The target was a type II toxin-antitoxin system toxin of the RelE/ParE family from Parabacteroides, possibly a single domain of the full protein.

Target sequence: MGKRKLIWSQSALNDMTEIFDYYNKRNKSKTYSTKLLGEFRAIMCLILSSPRMGIKTEDENIRYVLSGNYALFYEIKSCTIEVLIVWDCRQSPGRLEMCIRQRR

Starting binder, a 76-residue minibinder: SRGEEMLERARRLQDEGATLSEAQQAAADFVFLFSPADVARDPSAREARRILLEILEPFAEDPVARFLSSFLDAMQ

Predicted starting complex, target first:
């Protein structure tokens, strides 16, 4: 029935803040973080319109999409889509799996 | 429209008093829904941006709120 609402977990907000703060400080400019934000904006619009487009995980309700070096993990619920983690794909897969389990 | 819906949401939060979580959620939604060009073209989005900055001001010590404020500020 209606469109789902987007909800950001606290962890996902922290993840994004750390990523953007890193690039802003390293580059002494918001140019790259602004570009990255635009890419995340585009993929989030796609997820809202087509929630099942993401790659399935072992948890039936959790999927992810890739944007550059980042994976955006989200949970599909009846009325909401919750962004759970924004993950740098260059990090250890084992750590990522632990973070997802802690969210359950 | 998206701009009018966001403006209504921002006004409601300001009138009722937003929690940190509500402020973060609304600001994050705005940042991911509106490009700087969208804000430039839509008076409702511009006003929503302004109100969201006001809503975030009491939370300036929070790193997420501070970061979201910096992106909202840059959309001008």
């Amino acid at each position: 029935m209606g469109k789902r609402k987007l909800i950001w977990s606290q962890s996902a907000l922290n993840d994004m803040t750390e990523i953007f703060d890193y690039y802003n400080k390293r580059n002494k400019s918001k140019t790259y973080s602004t570009k990255l934000l635009g890419e995340f904006r585009a993929i989030m619009c796609l997820i809202l319109s087509s929630p099942r487009m993401g790659i399935k995980t072992e948890d039936e309700n959790i999927r992810y999409v890739l944007s550059g070096n980042y994976a955006l993990f989200y949970e599909i619920k009846s009325c909401t889509i919750e962004v759970l983690i924004v993950w740098d794909c260059r990090q250890s897969p084992g750590r990522l799996e632990m973070c997802i389990r802690q969210r359950r | 429209s998206r701009g009018e819906e966001m403006l209504e949401r921002a006004r409601r939060l300001q009138d009722e008093g937003a929690t940190l979580s509500e402020a973060q959620q609304a600001a994050a939604d705005f940042v991911f829904l509106f490009s700087p060009a969208d804000v430039a073209r839509d008076p409702s989005a511009r006003e929503a941006r302004r109100i969201l900055l006001e809503i975030l001001e009491p939370f300036a010590e929070d790193p997420v709120a501070r970061f979201l404020s910096s992106f909202l500020d840059a959309m001008q």

The site combined a target strand (L6, I7, W8) with a largely hydrophobic helical surface that included L13, M16, T17, F20, L37, F40, M44 and L48, along with the positively charged K30 and R41. The binder faced it with helix 2, the loop that followed, and helix 5.

All structures, and all verdicts on whether a substitution helped, hurt or preserved binding, were computed rather than measured. Each variant was made from and compared with the parent sequence, meaning the best design up to that point.

## Variant 1: F32W

F32W sent predicted binding sharply down. In the parent sequence, F32 on binder helix 2 lay against target W8, M16, L37, F40 and R41. With tryptophan there, the binder could not be placed reliably. The larger ring may not have fitted among those side chains.

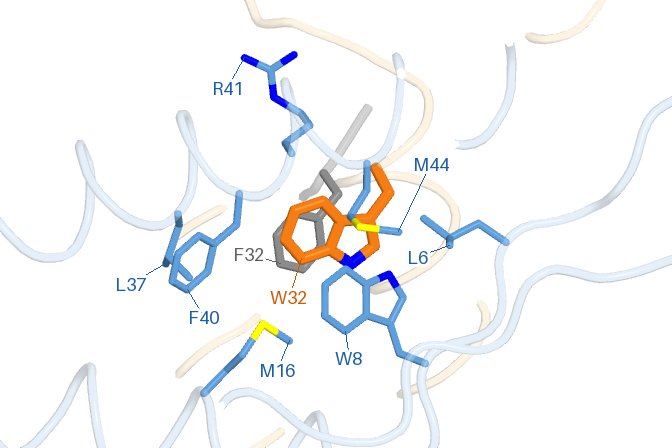
Close-up of F32W near target W8, M16, L37 and F40, with the old side chain in gray, the new one in orange and target residues in blue. Dashes in these pictures mark polar contacts in a single prediction; the discussion ignores those that don't recur across predictions.

## Variant 2: F32N

Modelled binding after F32N was greatly reduced. The binder shifted, and N32 touched target I7 and hydrogen-bonded to the W8 backbone, while binder Q25 and A28 lost their hold on W8. New contacts, including a salt bridge from binder R66 to target D21, apparently could not make up for removing an aromatic ring from a hydrophobic patch.

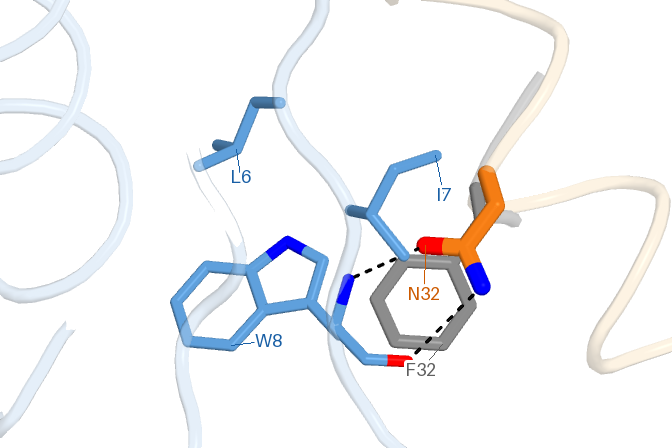
F32N with target L6, I7 and W8, the old binder laid onto the new pose.

## Variant 3: F67M

F67M registered a large rise in predicted affinity and was carried forward. On helix 5, methionine rested against target T17 and F20, just as phenylalanine had. Elsewhere, binder L33 reached target L6, and binder S70 gained a hydrogen bond to target K30. The flexible side chain may have let the binder settle more closely than the rigid ring allowed.

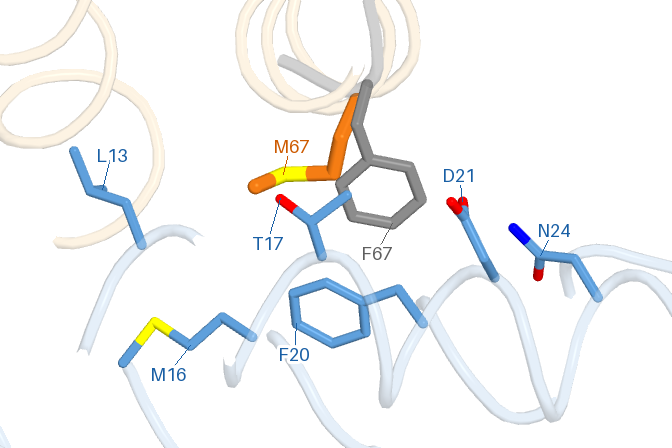
F67M with target L13, M16, T17 and F20.

## Variant 4: F32N and F34S

In terms of predicted binding, F32N with F34S made the binder far inferior to the parent sequence. Binder F32 had sat among target W8, M16, F20, L37 and F40, and loop residue F34 had hydrogen-bonded through its backbone to target R41. No dependable complex emerged for the variant. F32N alone had already been damaging, so the share of F34S was unknown.

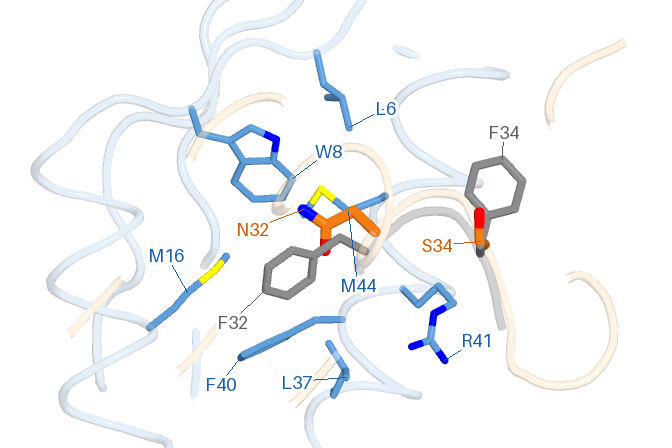
F32N and F34S laid onto the earlier design's pose, with target W8, M16, L37, F40 and R41.

## Variant 5: Q25N and F34L

As I read the prediction, Q25N with F34L was a gain for binding, and both joined F67M in the parent sequence. On helix 2, N25 kept the glutamine's packing against target W8 and its hydrogen bond to the W8 backbone. In the loop, L34 kept the backbone bond to target R41. The new contact lay between binder L33 and target M44, suggesting a snugger fit, but neither substitution could be credited alone.

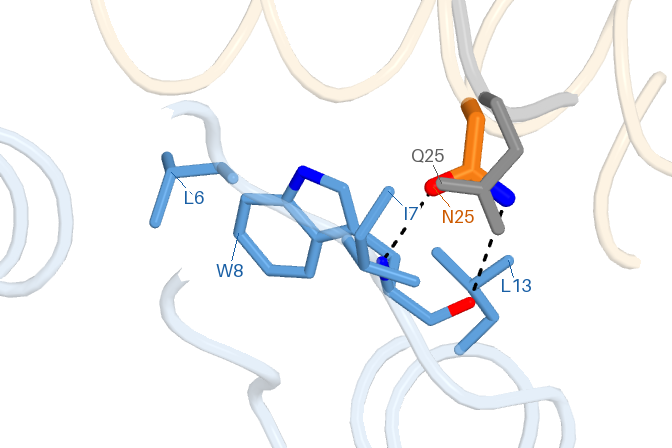
Q25N with target L6, I7, W8 and L13.

## Variant 6: F71N

With F71N, predicted binding stayed about where it was, and the substitution was not kept. F71 on helix 5 had covered target F20, S33 and L37, whereas asparagine reached only L37. Binder S70 added a backbone hydrogen bond to target K30. The ring seemed to contribute less than its contacts implied.

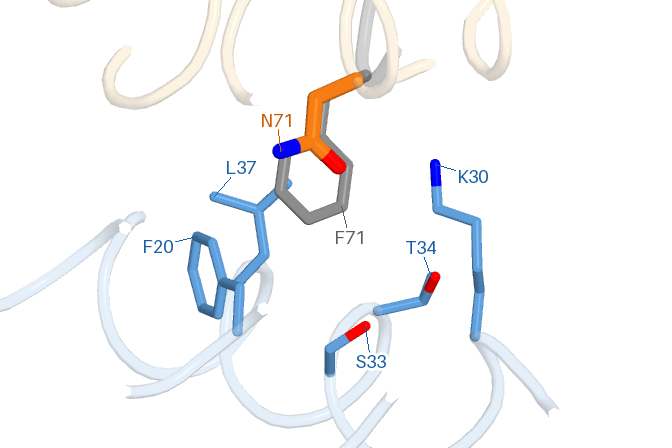
F71N with target F20, K30, S33 and L37.

## Variant 7: V31Q

Computed binding after V31Q was reduced. On helix 2, glutamine preserved both the valine's contact with target L37 and its backbone hydrogen bond to target R41. Nearby, binder D29 gained contact with target L6, while binder L33 came away from target M44. A longer, polar side chain may have suited the neighbouring leucine less well and nudged the helix.

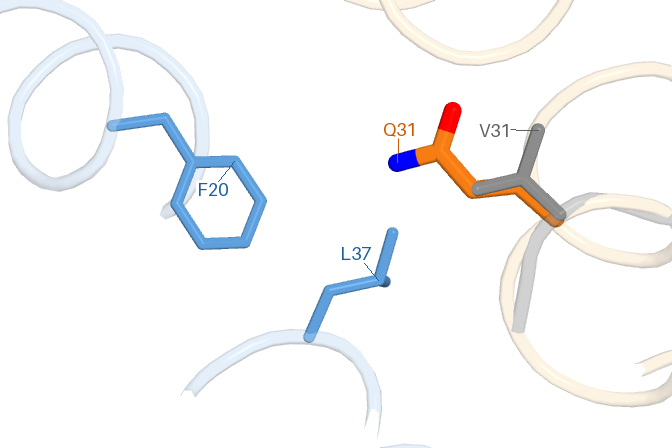
V31Q with target F20 and L37.

## Variant 8: S70E

Predicted affinity came back essentially flat for S70E, so serine stayed. On helix 5, its hydrogen bond to target K30 became a salt bridge. Charged groups give up favorable interactions with water when they pair, which may explain why the exchange brought no clear benefit.

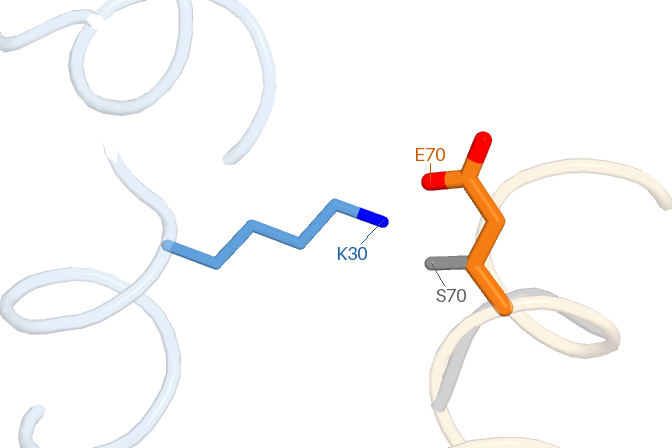
S70E with target K30.

## Variant 9: F71T

For expected binding, F71T left the binder on par with the parent sequence and was not adopted. Threonine only grazed target L37, giving up the ring's contacts with target F20 and S33, and binder V31 also lost its packing against L37. Together with F71N, this suggested that position 71 did not need a large hydrophobic side chain.

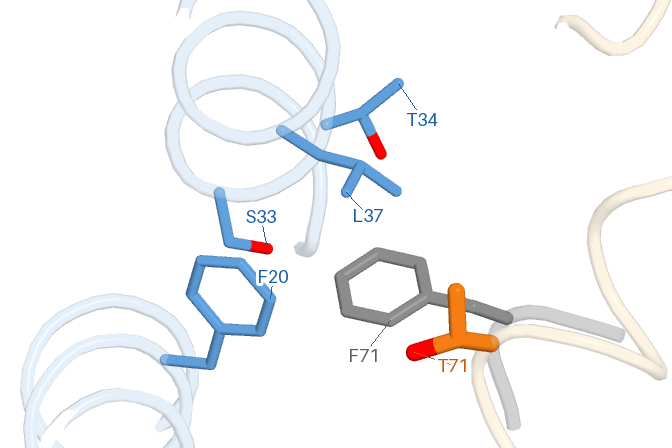
F71T with target F20, S33, T34 and L37.

## Variant 10: L33W

I read L33W as a heavy loss for predicted binding. At the end of helix 2, leucine had lain against target L6, M44 and L48. Tryptophan left L6, spread over target R41, M44, C45 and L48, and made a backbone hydrogen bond to R41. Binder L34 and S35 both lost their contacts with that arginine, so the bulky ring probably displaced the loop.

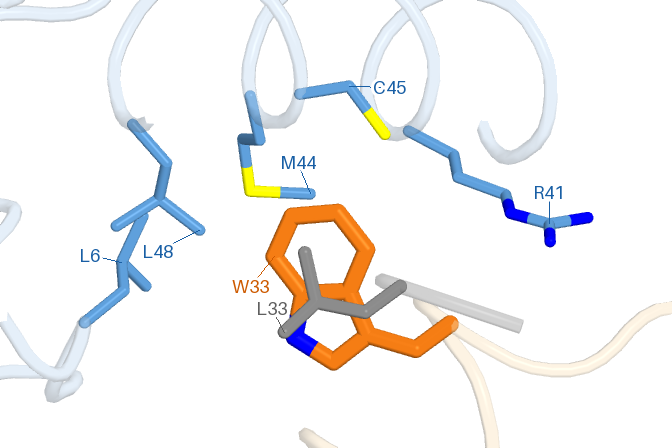
L33W with target L6, R41, M44, C45 and L48.

## Variant 11: S35E

Modelled binding held roughly steady with S35E, and the parent sequence stood. Serine in the binder loop had leaned on target R41, and glutamate did the same while adding a salt bridge. Binder L33 lost contact with target M44, which may have offset any benefit from the charge pair.

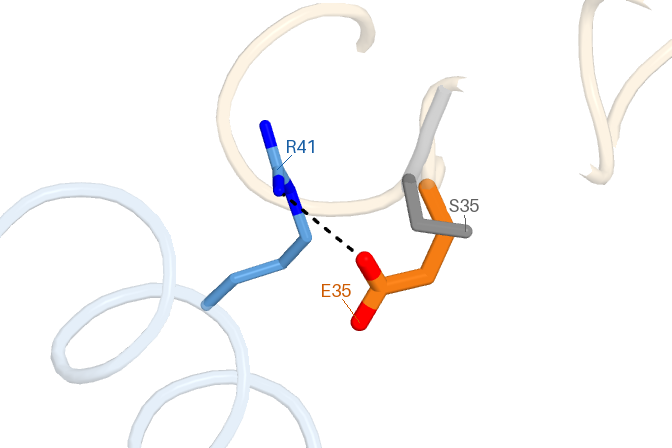
S35E with target R41.

## Variant 12: F32V and L34F

Binding after F32V and L34F was predicted to be weaker. V32 touched target W8 and M44 and made a backbone hydrogen bond to R41, but no longer reached M16, F20, L37 or F40. The restored F34 kept the loop's backbone bond to R41. Binder L33 lost target M44 and L48, although binder D29 and F71 picked up target L6 and T34, respectively. An underfilled hydrophobic patch was a plausible cause, but the two substitutions were not tested separately.

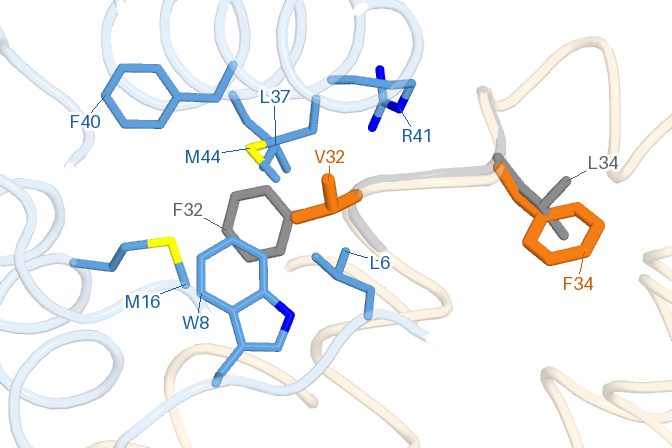
F32V and L34F with target W8, M16, L37, F40, R41 and M44.

## Variant 13: N25L and F32V

N25L with F32V registered a steep fall in computed affinity, and no trustworthy bound arrangement was found. The pair removed both the amide that had bonded to the backbone of target W8 and the ring that had lain against W8 and its hydrophobic neighbours. Losing both may have left helix 2 poorly anchored, though the blame could not be divided.

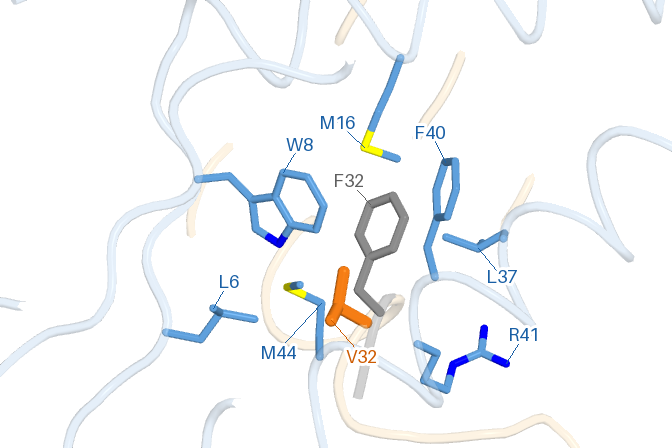
F32V with target W8, M16, L37 and F40.

## Variant 14: S35D

In predicted binding, S35D put the binder about level with the parent sequence, and it was not retained. Serine had rested against target R41, whereas aspartate scarcely reached it. With neither acidic residue helping here, a negative charge beside this arginine appeared to offer little.

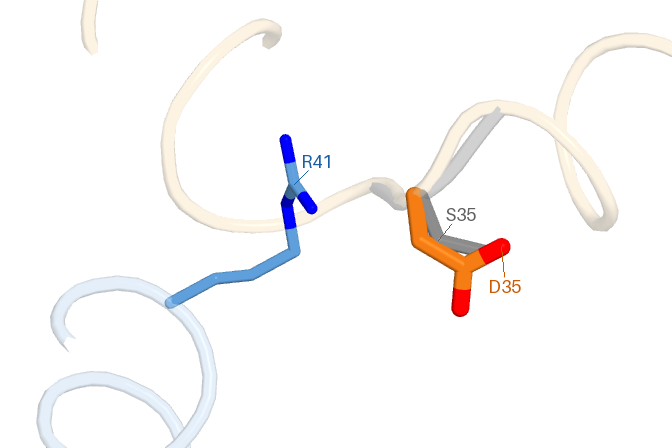
S35D with target R41.

## Variant 15: M75E

To my eye, M75E was a non-event for modelled binding, and methionine remained. M75 on helix 5 had only brushed target R41, and glutamate made no consistent contact with the target. Binder S70 gained a backbone hydrogen bond to target K30, while binder S35 lost contact with R41. Position 75 seemed peripheral.

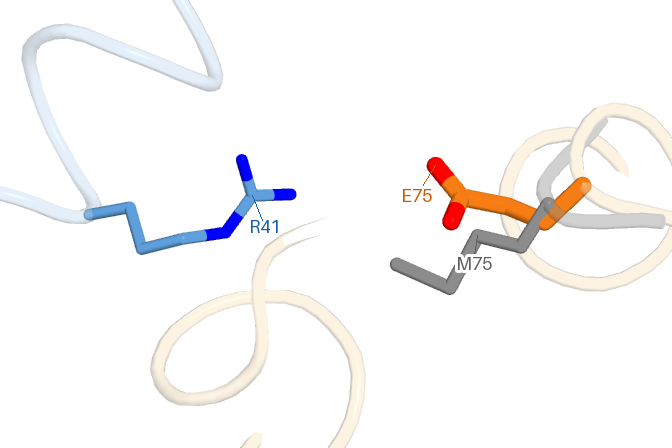
M75E with target R41.

## Variant 16: V64G

V64G drove predicted binding far down. Valine on helix 5 had packed against target L13, but glycine made only glancing contact with target T17. A new contact between binder M67 and target M16 did not compensate. Removing the side chain probably left a gap beside L13, and glycine's flexibility may also have weakened the helix.

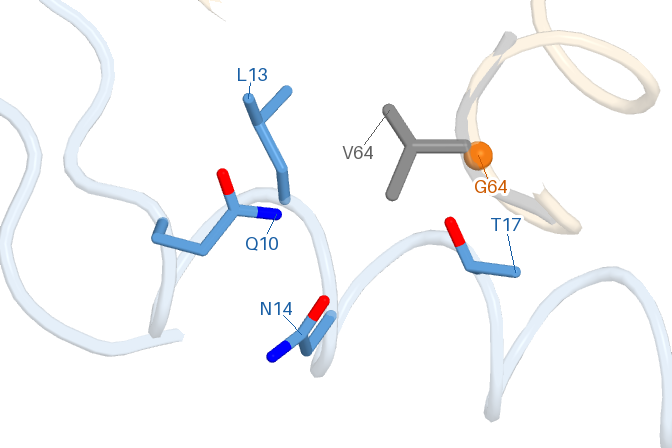
V64G with target Q10, L13, N14 and T17.

## Variant 17: D29N

Expected binding after D29N was improved, and the substitution entered the parent sequence. Aspartate on helix 2 had hydrogen-bonded to target W8. Asparagine kept that bond, packed against target L6 and added a hydrogen bond to the L6 backbone. Its neutral amide can donate a hydrogen bond where a carboxylate cannot, which likely suited the edge of the target strand.

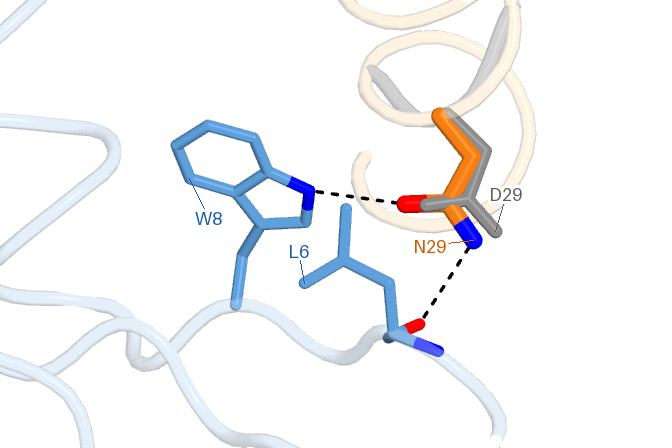
D29N with target L6 and W8.

## Variant 18: N29K

Predicted affinity came back lower for N29K, so asparagine stayed. Lysine merely skimmed target K5 and L6, losing the hydrogen bonds to L6 and W8. Binder N25, F32 and S35 also lost packing against target W8, F40 and R41, respectively. The long side chain presumably could not reproduce the amide's geometry, and its positive charge may have been unwelcome near K5.

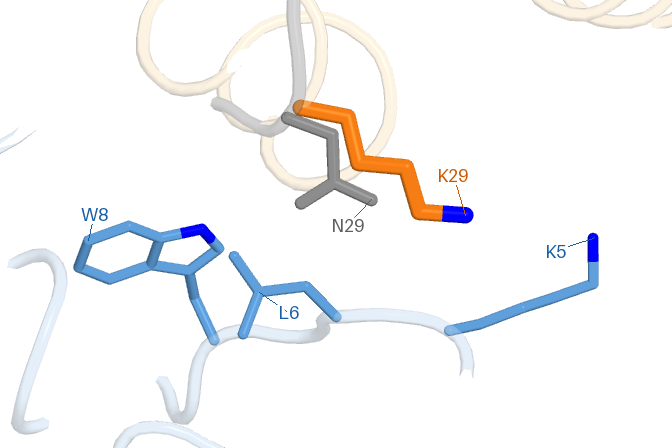
N29K with target K5, L6 and W8.

## Variant 19: N25F

In computed binding, N25F made the binder inferior to the parent sequence and was set aside. Phenylalanine lay against target W8 and L13 but gave up the hydrogen bond to the W8 backbone. Binder Q24 traded its contact with L13 for a hydrogen bond to target Q10, and binder N29 lost its packing against target L6. Extra hydrophobic surface seemed a poor exchange for polar pairing with the strand.

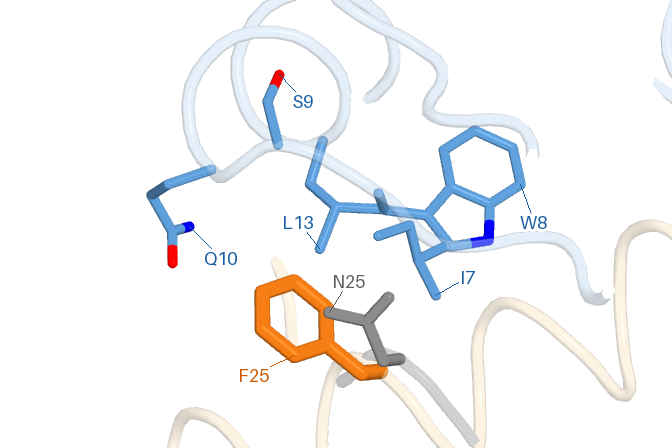
N25F with target I7, W8, Q10 and L13.

## The final design and what the target favored

The best design overall was variant 17, which carried Q25N, D29N, F34L and F67M. It was predicted to bind far better than the starting binder, and its interface was modelled with confidence.

Final sequence: SRGEEMLERARRLQDEGATLSEAQNAAANFVFLLSPADVARDPSAREARRILLEILEPFAEDPVARMLSSFLDAMQ

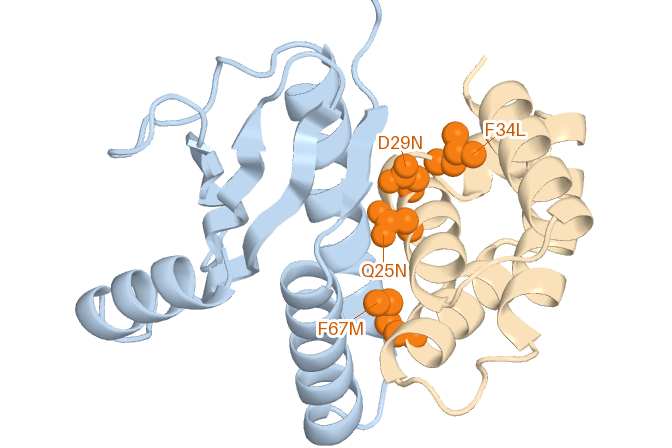
The whole final complex, with the target in pale blue, the binder in pale orange and the side chains that differ from the start as orange spheres.

The predictions favored a hydrophobic centre with closely matched side-chain sizes. Binder F32 sat among target W8, M16, F20, L37 and F40, and every variant that replaced it fared worse. Leucine suited binder position 33, against target L6, M44 and L48, and valine suited positions 31 and 64, against target L37 and L13. At binder position 67, methionine was strongly preferred to phenylalanine over target T17 and F20.

Along the target strand, the predictions favored small neutral amides, with binder N25 bonding to the backbone of W8 and binder N29 to that of L6. The advantage of N29 was shown in isolation, whereas N25 arrived together with L34, whose contact with target R41 ran through its backbone.

Binder positions 35, 70, 71 and 75 tolerated the polar replacements tried, but salt bridges to target K30 or R41 brought no predicted gain. The changes to avoid, on these predictions, were tryptophan at binder position 32 or 33, a small or polar residue at 32, glutamine at 31, glycine at 64, lysine at 29 and a hydrophobic replacement for the amide at 25.